A phenylalanine near the start of the target chain sits in a loop at one edge of the binding site, which continues across strands and loops bearing both charged and nonpolar side chains. The target is a bacterial alpha-D-phosphohexomutase C-terminal domain-containing protein.

Target sequence: MFAEIPKTASTPEIRINSSDERKFAIVSAARDYFASQGYETVDVDGVRLIFPDGWGLVRASNTQPMLSMRFEAESEERLNEIRKLMEDKINELNK

The binder is an 85-residue, three-helix minibinder that starts as: DIEDDIEDFIDRAVTQLFYIRRFYRRFRGRGGSREDLDIYRRRARRLLRSIRRFRDEYGGYSEEISYKIRKLIDYAERILREFDA

Nothing here is measured by experiment; structures and binding effects alike are computational predictions. Each trial makes a substitution in the incumbent, the best binder so far, and only improvements are carried forward.

Binder F23, on helix 1, rests against target P6. Does the F23->Y variant retain, exceed or fall short of the incumbent's predicted binding? It retains it, and the incumbent stays. Tyrosine meets the same proline, suggesting that the ring supplies the contact and the hydroxyl adds little.

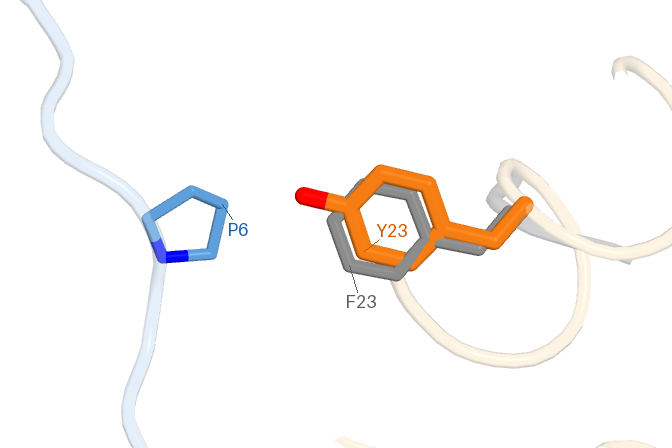
F23->Y beside target P6, with the old side chain in gray, the new one in orange and the target in blue. Throughout, dashed lines are the polar contacts of just the one model drawn; the description keeps to bonds found in a majority of the models.

Binder L47, on helix 2, lies against target F2, the loop phenylalanine. Is binding diminished in the L47->I variant? Yes, it is predicted to be greatly diminished. The binder can no longer be placed reliably, so its new contacts are unknown. Isoleucine branches closer to the backbone than leucine, which may spoil the fit against F2 or within the binder's own helices.

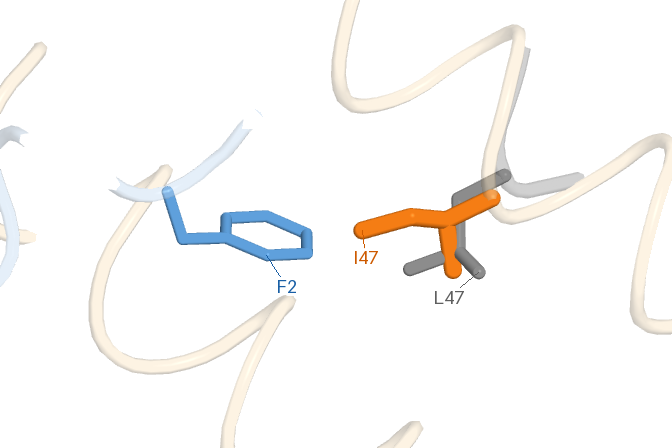
L47->I and target F2.

Binder K71, on helix 3, forms a salt bridge with target D43 and leans on target V44. Would the K71->Y variant be preferred for engaging the target? No, the incumbent is predicted to bind better. Tyrosine touches both residues and hydrogen bonds to the D43 backbone, while target V44 gains binder I10 and K68 as neighbours and loses binder V14. These contacts apparently do not replace what lysine offers an acidic loop.

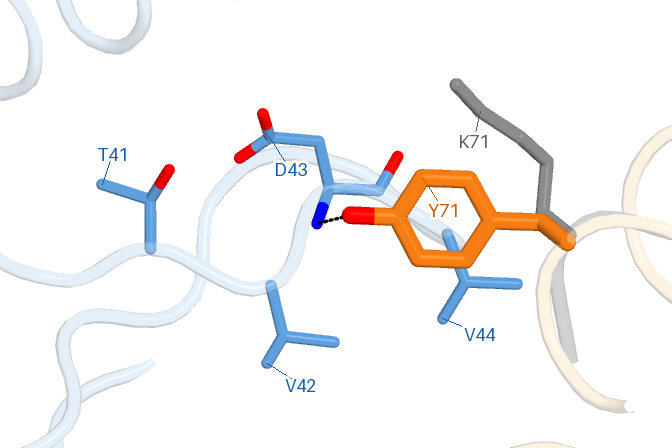
K71->Y beside target T41, V42, D43 and V44.

K71->N puts a short, neutral amide in place of that same lysine beside target D43 and V44. Does predicted binding match, exceed or fall short of the incumbent's? It falls short. Asparagine keeps the V44 contact but lacks the salt bridge, and binder T15 loses its hydrogen bond to target R48. Since two very different neutral replacements both do worse, positive charge probably helps here.

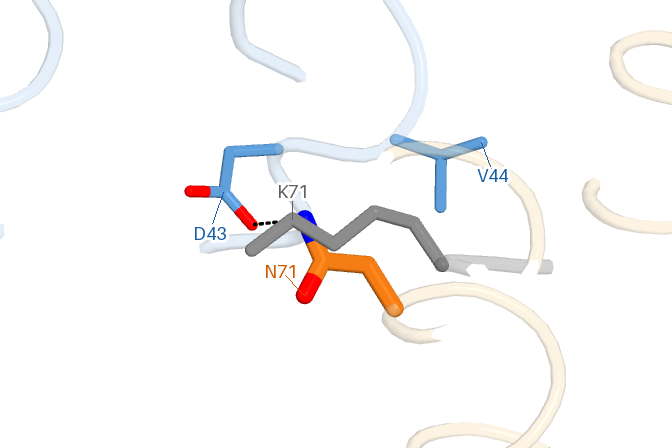
K71->N with target D43 and V44.

Binder E64, on helix 3, only grazes target N62. Is binding diminished in the E64->R variant? Yes, modelled binding is diminished. Arginine makes fuller contact with N62, so the contacts alone do not explain the loss. Its greater bulk or reversed charge may be unwelcome.

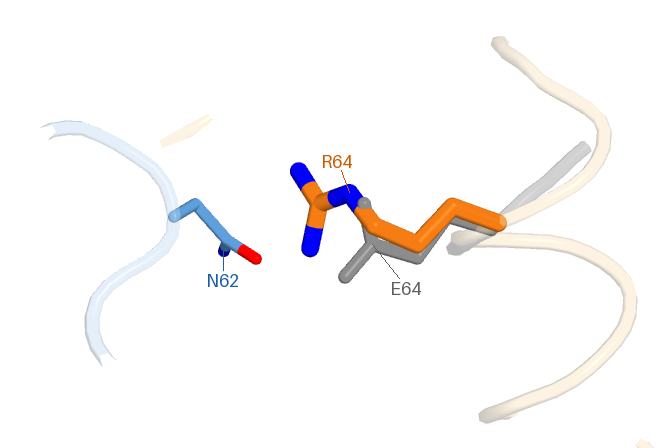
E64->R near target N62.

Binder A13, on helix 1, is just within reach of target F2. Would the A13->S variant be preferred over the incumbent? No; neither is expected to bind better. Serine makes no lasting contact with the target, and the marginal contact of the alanine seems to be worth little.

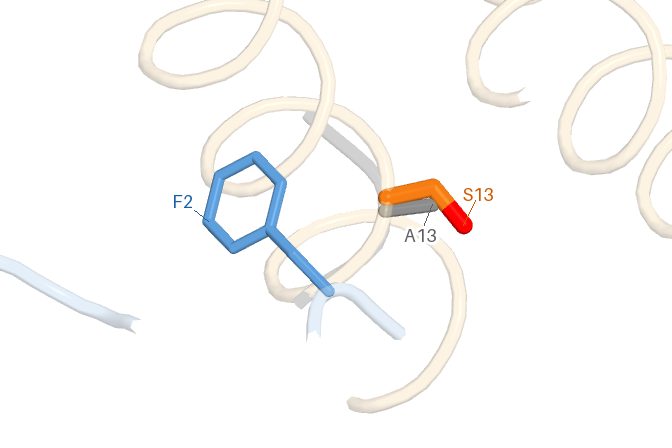
A13->S near target F2.

E64->Y replaces the binder glutamate that skims target N62 with an aromatic residue. Does this variant retain, exceed or fall short of the incumbent's computed binding? It falls short. Tyrosine only brushes target D45 and N62. Taken with arginine, this hints that large side chains suit the position poorly, though no specific contact shows why.

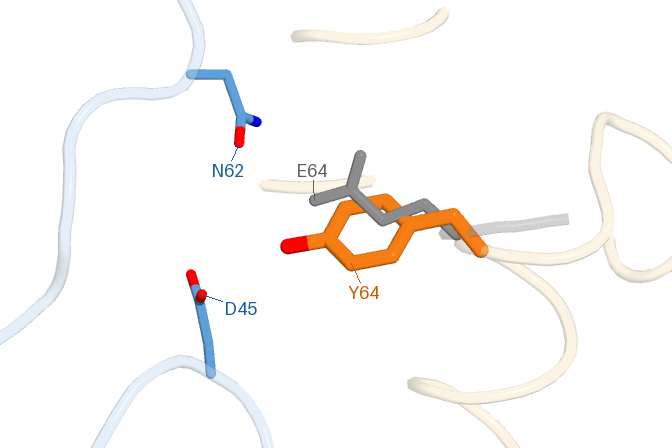
E64->Y with target D45 and N62.

Binder R26, on helix 1, hydrogen bonds to the backbone of target P52 and forms a salt bridge with target E74. Is binding diminished in the R26->Y variant? Yes, and the predicted loss is large. Tyrosine finds no stable partner on the target, although binder R22 takes over the bond to P52. Arginine's reach and charge probably matter, since they let it engage a backbone carbonyl and a carboxylate together.

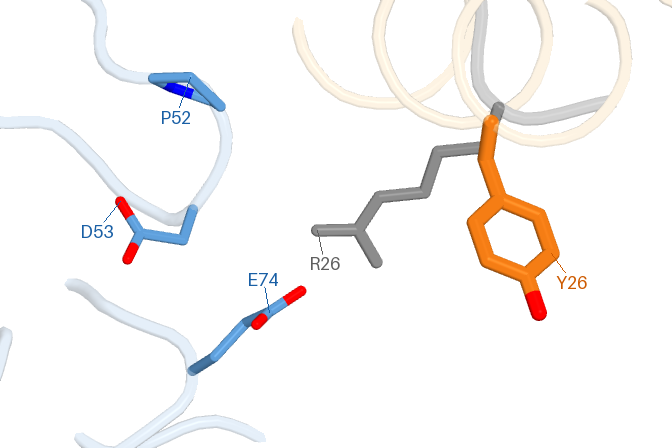
R26->Y beside target P52, D53 and E74.

Binder F9, on helix 1, sits against target M1 and F2. Would the F9->L variant be preferred for engaging the target? No; the two are predicted to bind about equally. The smaller leucine has no consistent contact with the target, so this ring appears dispensable even though it shares F2 with the sensitive binder L47.

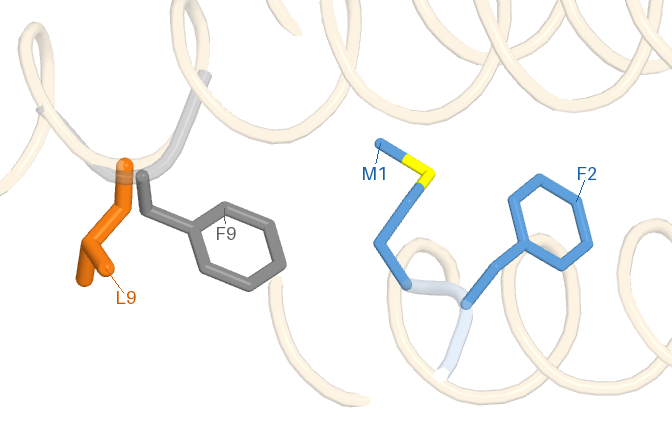
F9->L with target M1 and F2.

Binder F18, on helix 1, lies across the target's strands at I50, G54 and W55. Does the F18->I variant retain, exceed or fall short of the incumbent's predicted binding? It far exceeds it and becomes the incumbent. Isoleucine keeps I50 and W55, leaves G54 and reaches target R48. Binder R22 now lies against target P52 instead of E74 and gains a salt bridge to target E72. Binder R25 pairs with target E40, while binder Y19 loses its hydrogen bond to E72. A more compact nonpolar side chain may let the helix settle better on the strands, bringing charged partners together.

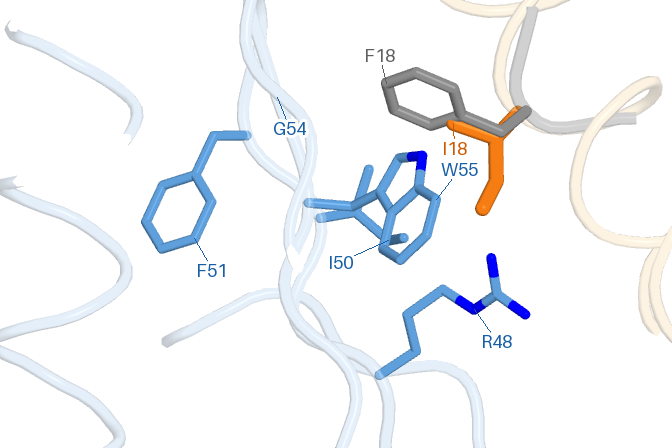
F18->I among target R48, I50, F51, G54 and W55.

With I18 in place, binder F23 still rests on target P6. Is binding diminished by F23->Y in this setting? No, it is predicted to be about the same. Tyrosine keeps the proline contact while binder Y19 loses it, so either ring seems adequate at position 23.

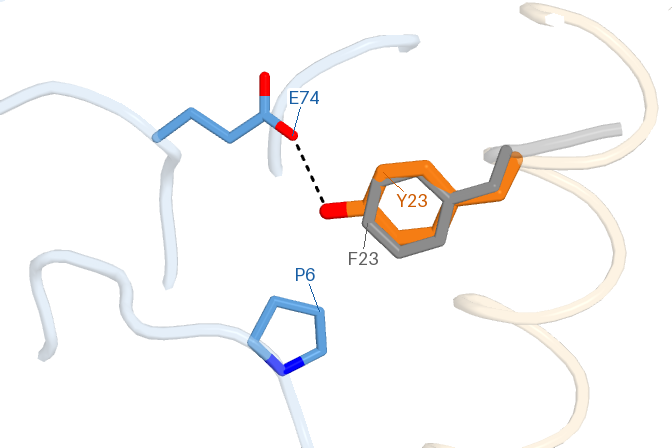
F23->Y with target P6 and E74.

Binder Q16, on helix 1, touches target F2 and A3 and hydrogen bonds to the A3 backbone. Would the Q16->L variant be preferred over the incumbent? No; neither has a predicted advantage. Leucine does not stay in touch with the target. Binder Y19 regains its bond to target E72 but leaves target P6, and binder R22 loses its salt bridge to E72. These shifts may balance out, or the glutamine may simply contribute little.

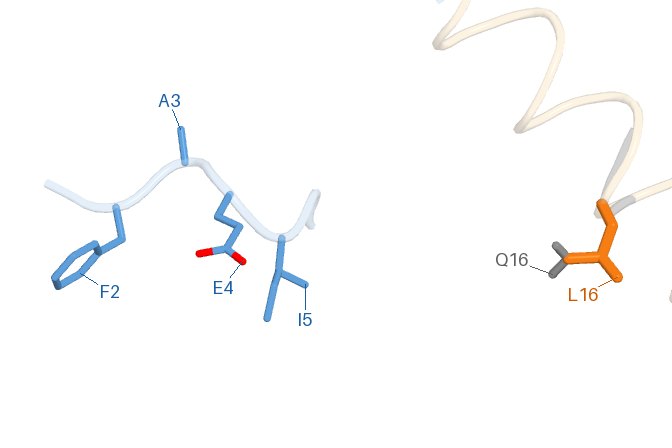
Q16->L alongside target F2, A3, E4 and I5.

Binder R21, on helix 1, forms a salt bridge with target E40. Does the R21->Q variant retain, exceed or fall short of the incumbent's modelled binding? It exceeds it, and the incumbent now carries both I18 and Q21. Glutamine hydrogen bonds to the same E40. Because binder R25 already pairs with that glutamate, a neutral donor may preserve the contact while easing the crowding of positive charge on this arginine-rich helix.

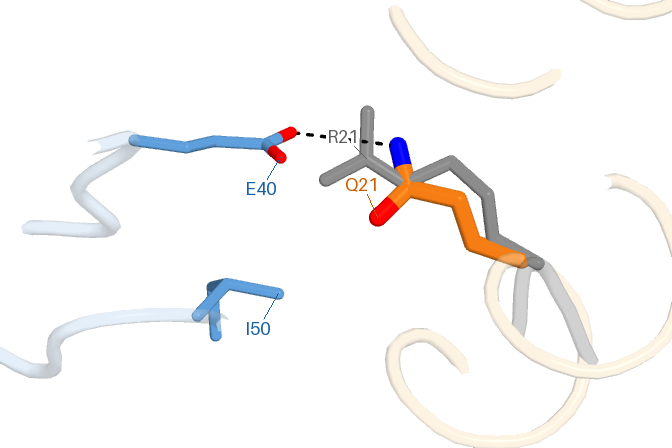
R21->Q with target E40 and I50.

In this incumbent, binder E64 hydrogen bonds to target N62. Is binding diminished in the E64->L variant? No, computed binding is essentially unchanged. Leucine makes only glancing contact with N62, so neither the hydrogen bond nor the negative charge looks essential. This fits bulk as the trouble with arginine and tyrosine, although those were tried in an earlier design.

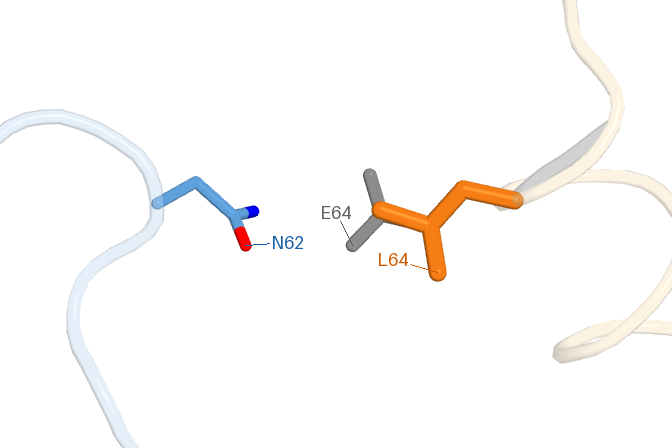
E64->L near target N62.

Binder V14, on helix 1, nestles against target V44 and R48. Would the V14->T variant be preferred for engaging the target? No; neither is predicted to bind better. Threonine lightly touches target V42, V44 and R48, and binder R78 gains a salt bridge to target E40. Threonine's valine-like shape, perhaps helped by that new pairing, may explain the tolerance.

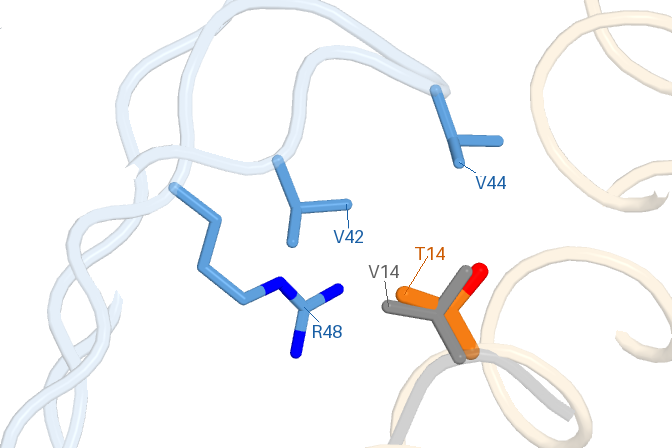
V14->T among target V42, V44 and R48.

Binder K68, on helix 3, lies along target D45 and forms a salt bridge with it. Does the K68->M variant retain, exceed or fall short of the incumbent's predicted binding? It retains it. Methionine stays against D45 without the charge pairing. Binder K71 trades its salt bridge with target D43 for a backbone hydrogen bond, and binder R78 loses its bond to the backbone of target T41. Binder E7 is also no longer close to D45, and relief of that repulsion may offset the losses.

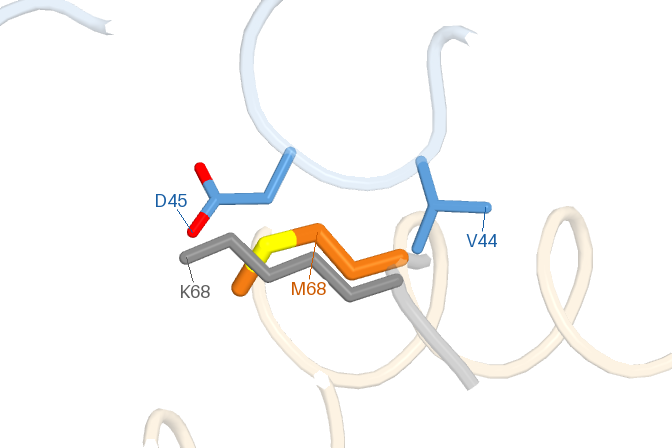
K68->M with target V44 and D45.

Binder E3, near the start of helix 1, has no regular partner on the target. Is binding diminished in the E3->H variant? No, it is expected to stay about level. Histidine is just as detached, which probably explains why removing the charge matters little.

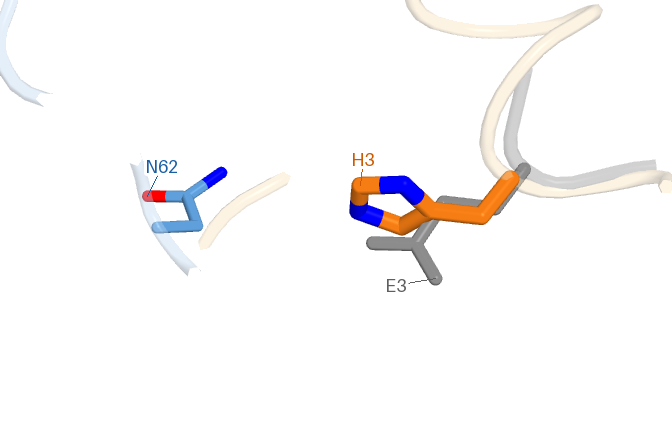
E3->H, shown with target N62.

Binder I6, on helix 1, also makes no sustained contact with the target. Would the I6->L variant be preferred over the incumbent? No; their predicted binding is about equal. Leucine likewise stays clear of the target, and the binder seems to accommodate either isomer here.

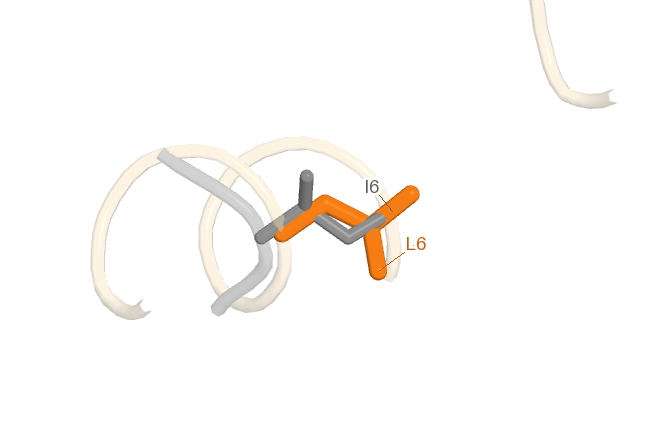
I6->L, with no target residue close enough to be drawn.

The best design overall is F18->I/R21->Q, which has a confidently modelled interface and is predicted to bind far better than the start. Its sequence is: DIEDDIEDFIDRAVTQLIYIQRFYRRFRGRGGSREDLDIYRRRARRLLRSIRRFRDEYGGYSEEISYKIRKLIDYAERILREFDA

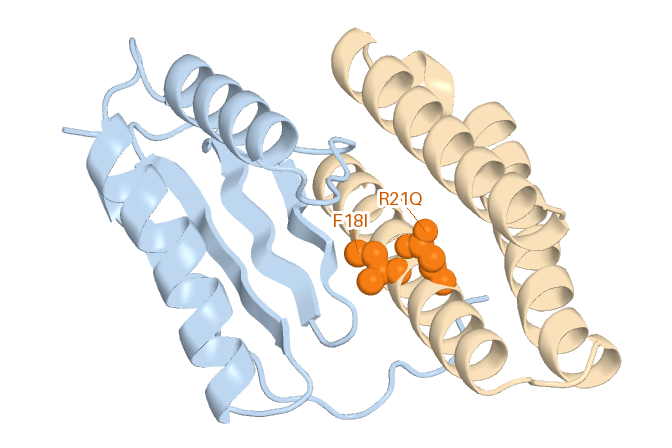
The whole final complex, with the target in pale blue, the binder in pale orange and the side chains of F18->I/R21->Q as orange spheres.

The predictions favor a binder whose first helix crosses the target's strands with a compact, branched nonpolar residue at position 18, where isoleucine suits target R48, I50 and W55 much better than phenylalanine does. Around it they favor glutamine over arginine at 21, facing target E40 alongside binder R25, and arginine at 26 to reach target P52 and E74. Binder D11 pairs with target R48 and R70, and binder Y19 meets target I5, P6 and E72, but neither was varied, so their importance is untested.

On the other helices, the predictions favor leucine at 47 against target F2 and lysine at 71 beside target D43 and V44, although that lysine's salt bridge can be lost at no predicted cost when neighbouring contacts also shift. Binder positions 3, 6, 9, 13, 14, 16, 23 and 68 tolerate the substitutions tried without gaining from them. The changes to avoid, as modelled, are tyrosine or asparagine at 71, bulky arginine or tyrosine at 64 and, above all, isoleucine at 47 or tyrosine at 26.